# Substitutions in an antibody Fv modelled against an enterococcal acylphosphatase

The target is acylphosphatase from Enterococcus.

Target sequence: MSQAVVKYRMNVAGVVQGVGFRYMTKILADELGINGTVKNEMDGSVTIEAVGNYQDMSLFIERVKASPAPYGRVDKFQIEKDTTIPDYTKFKVTY

Starting Fv, with VH and VL each numbered sequentially: VH: QVQLVQSGAEVKKPGSSVKVSCKASGYTDDVYTYNWVRQAPGQGLEWMGRILDVLEGADYNGKFKGRVTITADKSTSTAYMELSSLRSEDTAVYYCARSDDRYAGLAYWGQGTLVTVSS VL: DIVMTQTPLSLPVTPGEPASISCRSSKSFRNIIGFRYIYWYLQKPGQSPQLLIYQISKRASGVPDRFSGSGSGTDFTLKISRVEAEDVGVYYCAQGYGYPVTFGGGTKVEIK

The two are predicted to dock like this:
């Protein structure tokens, strides 16, 4: 039985821009098999759209919250399930 | 201060179930992650599974397939681990543990709950 | 499952002397990603485990600087520069990179 696909939108704030956060998020997503996007926001936060199976998503969420970037720091973390997220087939940094 | 307080020791007969609770306090995060790790007498540590309290489900060690159910109640900051079809080899101390956002490891551990399964 | 193999299983030490514990993983970890999920835990007698080292070499809060971790790839080491009586207990390495999370078999450090 294939695992169910889940879709989540995350917004993270803290020391998350200018520290390689988006790059390391893409590395993490590719390693876990998570598809989606990561984007800097004008307010200094980062928004992530993520698509994958439950087990990989669970790891992805935990590791994003702990900051994938060595010099980044997540101070605020918001997450919601969002079934309107496209069925991405890759993980991309967007602008 | 971050604390994980577990329910008390239990003595169970083979074939029954046990449900251990773990209440978190001192946290300010919107997302709590709970891990369950057990330790049989004189043995090492064995990870059983985990749950993020914002997700509807848990990740399990396949060794326990079908016998472990992990749940969380976000409103009370409490996680539960239920182990069914108990056997004598399930006699162990059961720990809950939480990752720290800064360390990404199991930085906080409950006091442990001894579950004894005897005929 | 990723197997973590610790040596030695038992390590009797004289107080004031150094100690060294080895951990070998069945999977090679990449420096950028994998190193973040290598840990050491200490379980003192009668206590819950406590996080000692994370990311191979970083000490958790409150851990004395006599503890140090190192390693890369498949080989990781925990060192205690001068063992104290309070350092007795069982040391476990662990990986949290993949499911299931796995621990080494443990190394019992005791005063001889």
């Amino acid at each position: 039985m294939s695992q169910a696909v889940v879709k989540y939108r995350m917004n993270v704030a803290g020391v998350v821009q200018g520290v390689g956060f988006r790059y390391m998020t893409k590395i993490l997503a590719d390693e876990l098999g998570i598809n989606g996007t990561v984007k800097n926001e004008m307010d200094g936060s980062v928004t992530i759209e993520a698509v994958g199976n439950y087990q990989d998503m669970s790891l992805f969420i935990e590791r994003v919250k702990a900051s994938p970037a060595p010099y980044g720091r997540v101070d605020k973390f918001q997450i919601e399930k969002d079934t309107t997220i496209p069925d991405y087939t890759k993980f991309k940094v967007t602008y | 201060q971050v604390q994980l307080v577990q329910s008390g020791a239990e003595v169970k007969k083979p074939g029954s179930s046990v449900k251990v609770s773990c209440k978190a306090s001192g946290y300010t995060d919107d997302v709590y992650t709970y891990n369950w790790v057990r330790q049989a007498p004189g043995q090492g540590l064995e990870w059983m599974g985990r749950i993020l309290d914002v997700l509807e489900g848990a990740d399990y060690n396949g060794k326990f397939k079908g016998r472990v159910t992990i749940t969380a109640d976000k409103s009370t900051s409490t996680a539960y681990m239920e182990l069914s079809s108990l056997r004598s080899e399930d006699t162990a101390v059961y720990y809950c543990a939480r990752s720290d956002d800064r360390y990404a490891g199991l930085a906080y551990w409950g006091q442990g709950t001894l579950v004894t399964v005897s005929s | 499952d990723i197997v973590m193999t610790q040596t030695p299983l038992s390590l009797p030490v004289t107080p004031g002397e150094p100690a060294s514990i080895s951990c070998r993983s069945s999977k090679s970890f990449r420096n950028i990603i994998g190193f973040r999920y290598i840990y050491w835990y200490l379980q003192k007698p009668g206590q819950s485990p406590q996080l000692l080292i994370y990311q191979i070499s970083k000490r958790a809060s409150g851990v004395p600087d006599r503890f140090s971790g190192s390693g890369s790839g498949t080989d990781f080491t925990l060192k205690i520069s001068r063992v104290e009586a309070e350092d007795v207990g069982v040391y476990y390495c662990a990986q949290g990179y993949g499911y299931p999370v796995t621990f080494g078999g443990g190394t019992k450090v005791e005063i001889k």

All structures and outcomes here are computed predictions, and none has been tested experimentally.

(1) VL Phe29Val ranks worse than the starting design, which remains the template. This CDR-L1 phenylalanine has no consistent contact with the target, and the mutant cannot be docked with confidence. Contacts therefore do not explain the result, although the ring may support the loop from within.

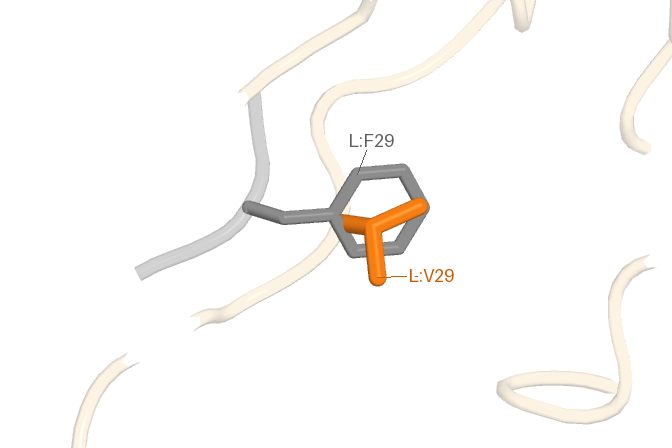
VL Phe29Val, with no target residue near enough to draw; close-ups show the old side chain in gray, the new in orange and target residues in blue. Dashes in these pictures mark polar contacts in a single prediction; the text counts only contacts that most of the models share.

(2) With VL Arg36Val/Tyr99Gly, predicted binding is far weaker and no reliable complex emerges. In the template, Arg36 of CDR-L1 hydrogen-bonds to the backbone of target Ser67 and lies against Pro68, while Tyr99 of CDR-L3 covers target Gln55 and Leu59. Valine cannot make that bond and glycine has no side chain, so either substitution could be responsible.

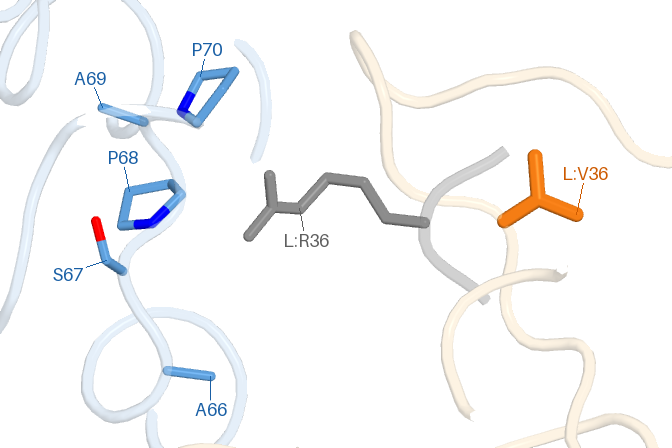
VL Arg36Val beside target Ala66, Ser67 and Pro68.

(3) VL Gly96Asp, in CDR-L3, ranks far worse. The glycine backbone hydrogen-bonds to target Arg63, whereas the mutant has no dependable binding mode. An aspartate might seem a natural partner for arginine, but this position may lack room for it or require a backbone shape that glycine adopts more easily.

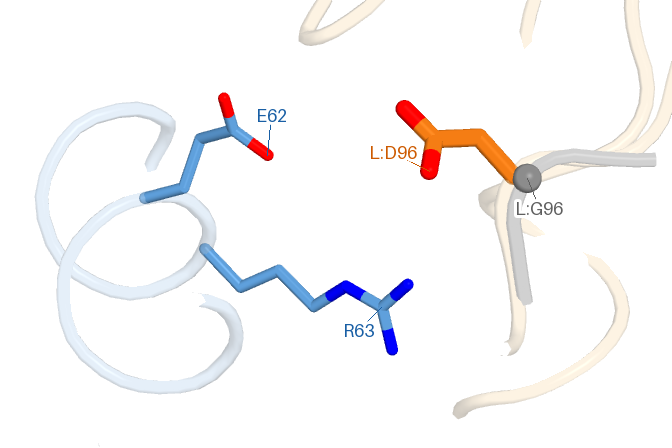
VL Gly96Asp with target Glu62 and Arg63.

(4) Combining VH Ser99Ala with VL Gly98Ser makes predicted binding much weaker, and the placement of the Fv becomes uncertain. In CDR-H3, VH Ser99 donates a hydrogen bond to target Glu62, which alanine cannot do. VL Gly98 only grazes target Arg63, but a side chain there could disturb CDR-L3. The two effects cannot be separated.

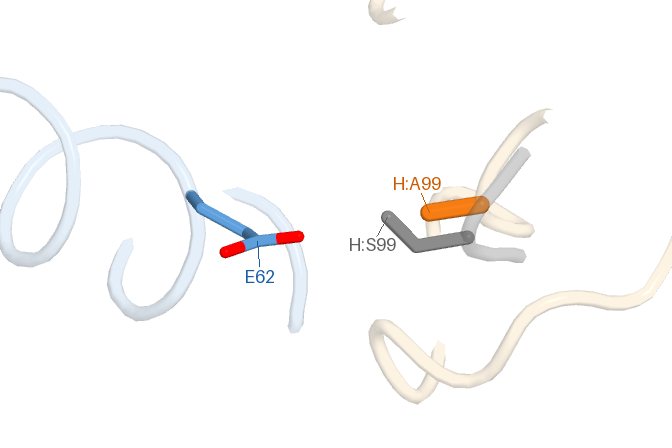
VH Ser99Ala next to target Glu62.

(5) VH Glu56Tyr with VL Tyr37Lys ranks far below the template and yields no trustworthy complex. VH Glu56, in CDR-H2, has no persistent target contact, while VL Tyr37, in CDR-L1, rests against target Arg63. Replacing that ring with a positive charge beside an arginine is a plausible cause, though the new VH tyrosine may also contribute.

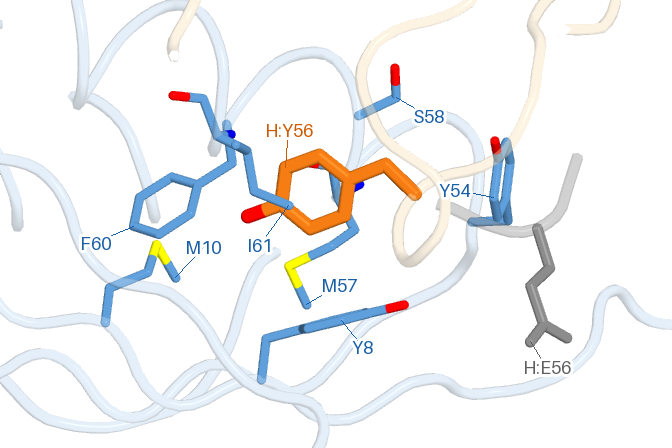
VH Glu56Tyr, laid onto the template's pose, near target Tyr8, Tyr54, Met57 and Ile61.

(6) For VH Leu52Phe/Gly57Ala, both in CDR-H2, predicted binding is weaker. Leu52 fits against Ser58 and Ile61 on a target helix, and Gly57 makes no stable contact. The mutant's orientation is unresolved, so it is only an inference that the ring crowds the helix or the added methyl group strains the loop.

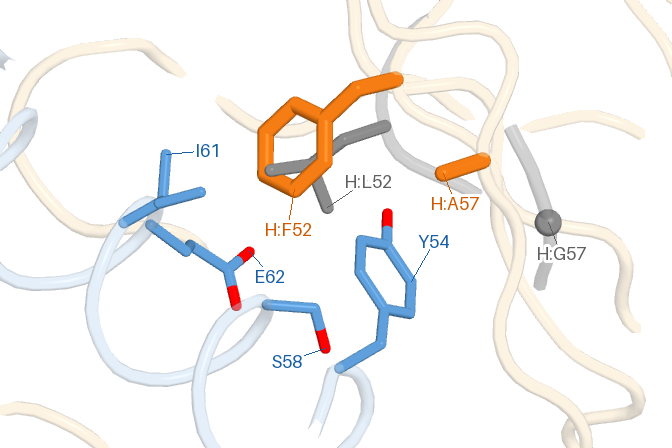
VH Leu52Phe/Gly57Ala with target Tyr54, Ser58, Ile61 and Glu62.

(7) VH Thr33Ile/Glu56Asp ranks far better and becomes the template. In CDR-H1, Thr33 only brushes target Glu62, whereas isoleucine sits against it, presumably filling space along its side chain. Asp56 forms a salt bridge with Lys81 on a target strand, which the longer glutamate does not. Either contact could help, and neither substitution is tested alone.

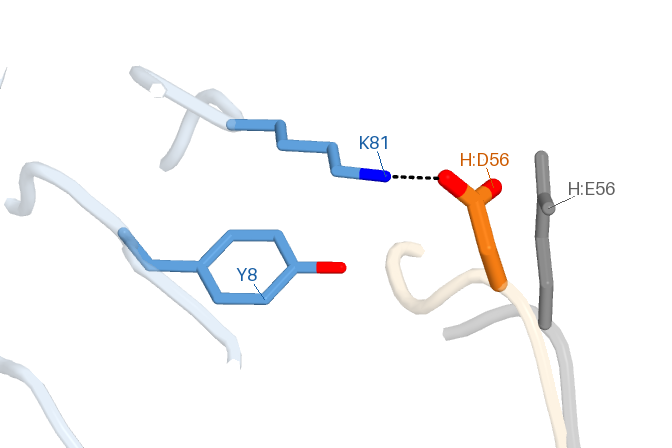
VH Glu56Asp with target Tyr8 and Lys81.

(8) Predicted binding is far weaker for VH Arg50Met/Asp59Tyr, which is not placed with any certainty. Both positions lie in CDR-H2. Arg50 hydrogen-bonds to the side chain and backbone of target Ser58 and pairs with the charge of Glu62. Asp59 also bonds to Ser58 and touches target Tyr54 and Gln55. An uncharged methionine and a bulky tyrosine probably dismantle this polar network.

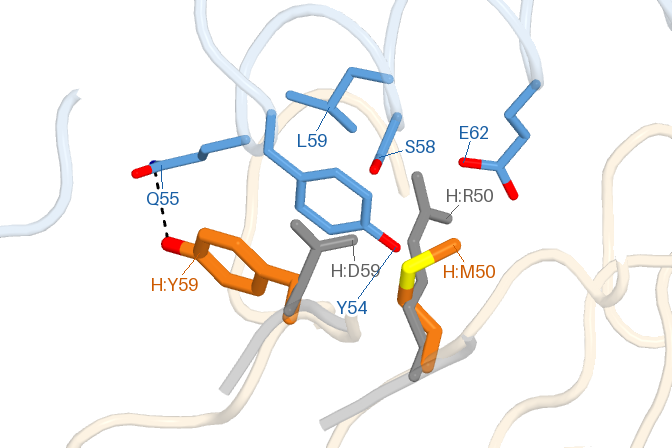
VH Arg50Met/Asp59Tyr facing target Tyr54, Gln55, Ser58 and Glu62.

(9) VH Gly57Ser ranks worse. In the current template the glycine backbone hydrogen-bonds to target Tyr54, and serine keeps this bond, so the contacts leave the decline unexplained. CDR-H2 may favor glycine's conformational freedom here, which would also fit the result with alanine in mutant 6.

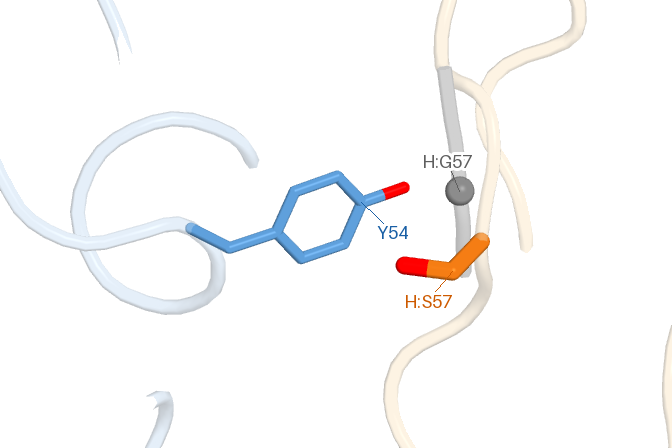
VH Gly57Ser beside target Tyr54.

(10) Pairing VH Ala58Ile with VL Ile32Lys gives much weaker predicted binding. VH Ile58, in CDR-H2, retains alanine's backbone bond to target Tyr54. In CDR-L1, VL Ile32 scarcely reaches target Ile27, while the lysine hydrogen-bonds to target Tyr23. Elsewhere, however, VH Asp30 loses its contact and backbone bond with target Phe77, and VL Tyr97 no longer rests against target Glu31. One or both substitutions may shift the Fv, costing more than the new bond returns.

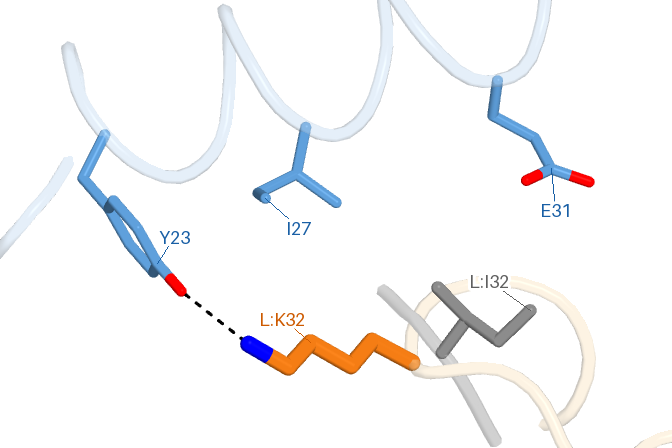
VL Ile32Lys with target Tyr23, Ile27 and Glu31.

(11) VH Leu52Tyr/Val54Ile ranks far worse, with no well-defined complex. In the template, Leu52 meets target Ser58 and Ile61, and Val54 meets Ile79 on a target strand. Both substitutions enlarge CDR-H2 side chains that are already in contact. As in mutant 6, a ring at position 52 may be too large, but again a second substitution clouds the interpretation.

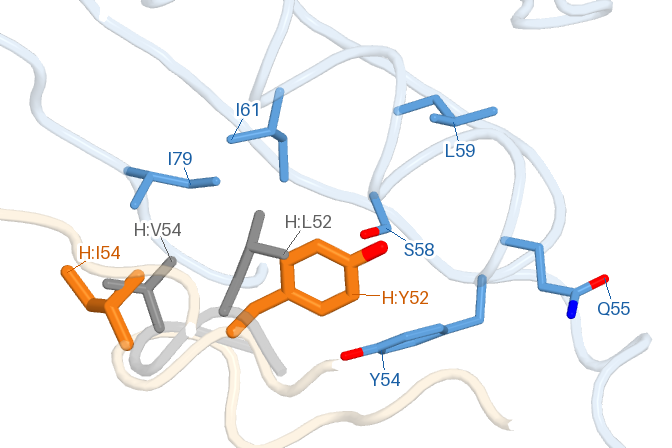
VH Leu52Tyr/Val54Ile, laid onto the template's pose, with target Ser58, Ile61 and Ile79.

(12) VL Ile32Ser leaves predicted binding essentially unchanged, and the template is kept. Isoleucine makes only glancing contact with target Ile27, as serine does with Ile27 and Glu31. Neighboring VL Ile33 trades its contact with target Ile27 for one with Glu31. Position 32 thus appears peripheral and does not seem to need a hydrophobic side chain.

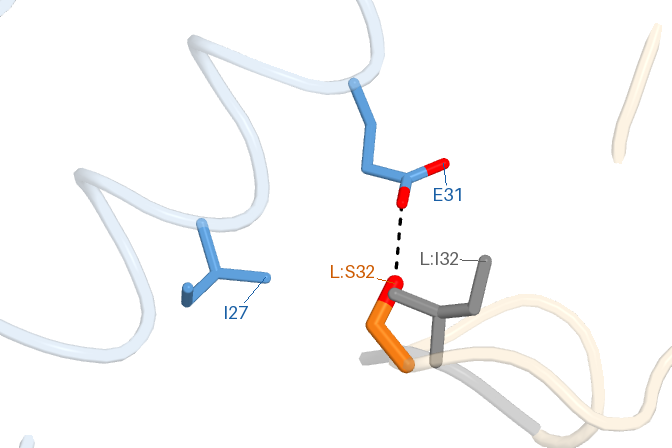
VL Ile32Ser near target Ile27 and Glu31.

(13) With VH Ser99Tyr, predicted binding is stronger, and this mutant becomes the template. Serine's hydrogen bond to target Glu62 gives way to a ring lying across Glu62 and Ala66, one helical turn apart. VH Asp101 also gains contact with target Ala66, and VL Arg36 bonds to that residue's backbone. Broader coverage of the helix apparently outweighs the lost bond.

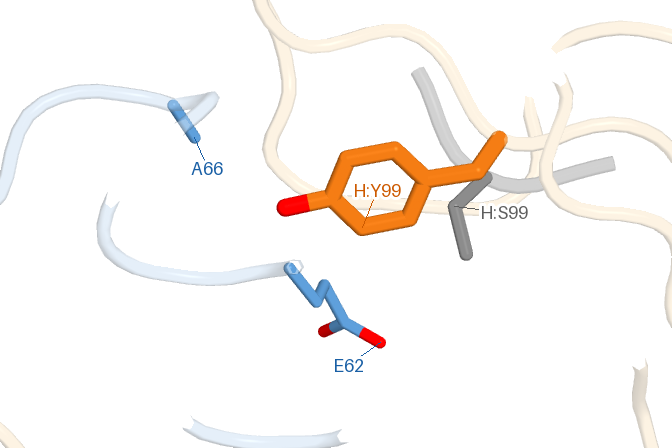
VH Ser99Tyr with target Glu62 and Ala66.

(14) VH Tyr99Val ranks far worse. Where tyrosine spans target Glu62 and Ala66, valine only skims Glu62. Hydrophobicity alone is evidently not enough: like alanine in mutant 4, valine offers neither the reach of a ring nor the hydroxyl of serine.

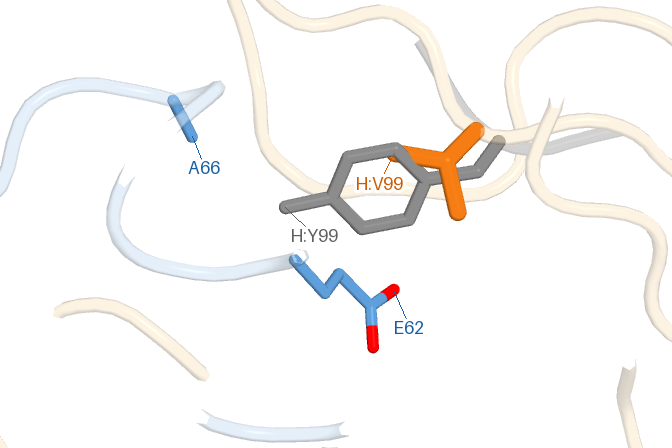
VH Tyr99Val with target Glu62 and Ala66.

(15) VH Leu52Ile ranks level with the template and is not carried forward. Isoleucine preserves the contacts with target Ser58 and Ile61. VH Tyr99 gains a hydrogen bond to the backbone of target Glu62, while VH Leu55 loses contact with Ser58. The site seems to accept different branching when aliphatic size is conserved.

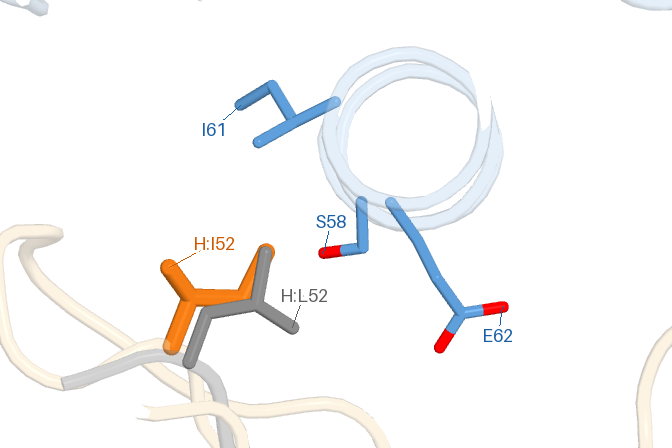
VH Leu52Ile with target Ser58, Ile61 and Glu62.

(16) Predicted binding is weaker for VL Tyr99Thr. The template's tyrosine lies against target Leu59, but the shorter threonine touches Gln55 instead. VH Asp59 gains contact with target Gln55, while VH Arg50 loses its hydrogen bonds to target Ser58. The ring may both cover the leucine and steady the adjacent polar network, consistent with the glycine result in mutant 2.

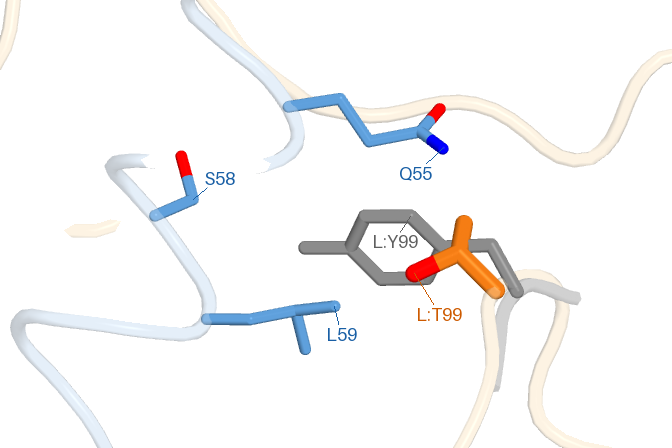
VL Tyr99Thr with target Gln55, Ser58 and Leu59.

(17) VH Tyr99Phe with VL Ile33Leu ranks better and becomes the template. Phenylalanine keeps the contacts with target Glu62 and Ala66, suggesting that the tyrosine hydroxyl is dispensable. In CDR-L1, Ile33 sits at the limit of contact with target Ile27 and Glu31, whereas leucine, branching farther from the backbone, settles against both. That closer fit is a plausible source of the gain, though neither substitution is isolated.

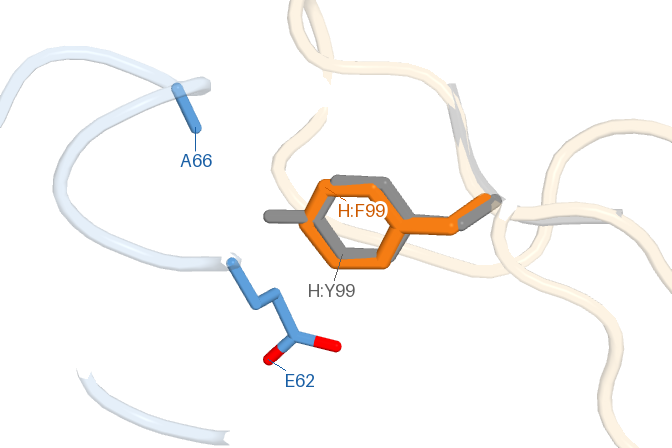
VH Tyr99Phe with target Glu62 and Ala66.

Mutant 17 is the best design overall. It carries VH Thr33Ile/Glu56Asp/Ser99Phe and VL Ile33Leu, ranks far better than the starting Fv, and has a confidently predicted interface.

Final sequence: VH: QVQLVQSGAEVKKPGSSVKVSCKASGYTDDVYIYNWVRQAPGQGLEWMGRILDVLDGADYNGKFKGRVTITADKSTSTAYMELSSLRSEDTAVYYCARFDDRYAGLAYWGQGTLVTVSS VL: DIVMTQTPLSLPVTPGEPASISCRSSKSFRNILGFRYIYWYLQKPGQSPQLLIYQISKRASGVPDRFSGSGSGTDFTLKISRVEAEDVGVYYCAQGYGYPVTFGGGTKVEIK

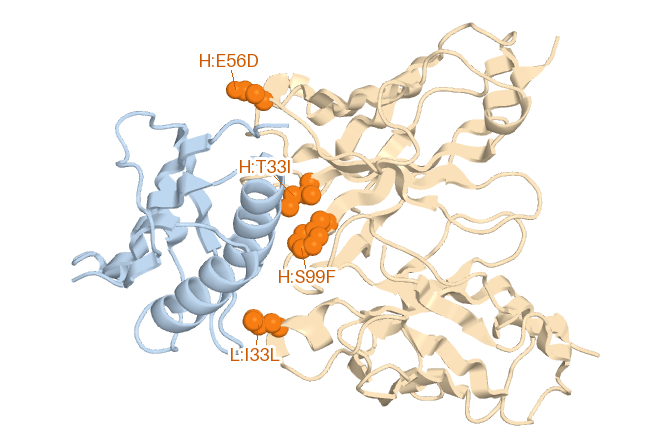
The final complex, with the target in pale blue, the Fv in pale orange and side chains that differ from the start as orange spheres.

The predictions favor a binder centered on the target helix running from Tyr54 to Ala66. Along it they favor an aromatic ring at VH 99 over Glu62 and Ala66, a tyrosine at VL 99 over Leu59, and leucine or isoleucine at VH 52 against Ser58 and Ile61. Polar contacts accompany this packing: VH Arg50 and Asp59 engage target Ser58, and Arg50 also pairs with Glu62. VH Asp29 and Asp101, which are never varied, pair with target Lys65. VL Tyr37 and the backbones of VL Gly96 and Tyr97 hold target Arg63, and VL Arg36 bonds to the backbone at the helix end.

Aliphatic side chains complete the modelled interface, with VH Ile33 against target Glu62, VL Leu33 against target Ile27 and Glu31, and VH Val31, Val54 and Leu55 reaching the target strands. Support for both isoleucine at VH 33 and leucine at VL 33 comes only from paired substitutions. The same holds for VH Asp56, whose salt bridge to target Lys81 is not among the final design's contacts.

The predictions disfavor replacing the glycines at VL 96 and VH 57, or exchanging the rings at VH 99, VL 99 and VL 29 for small side chains. Less certainly, they argue against an aromatic residue at VH 52, a positive charge at VL 37, and removal of the polar groups that engage target Ser58.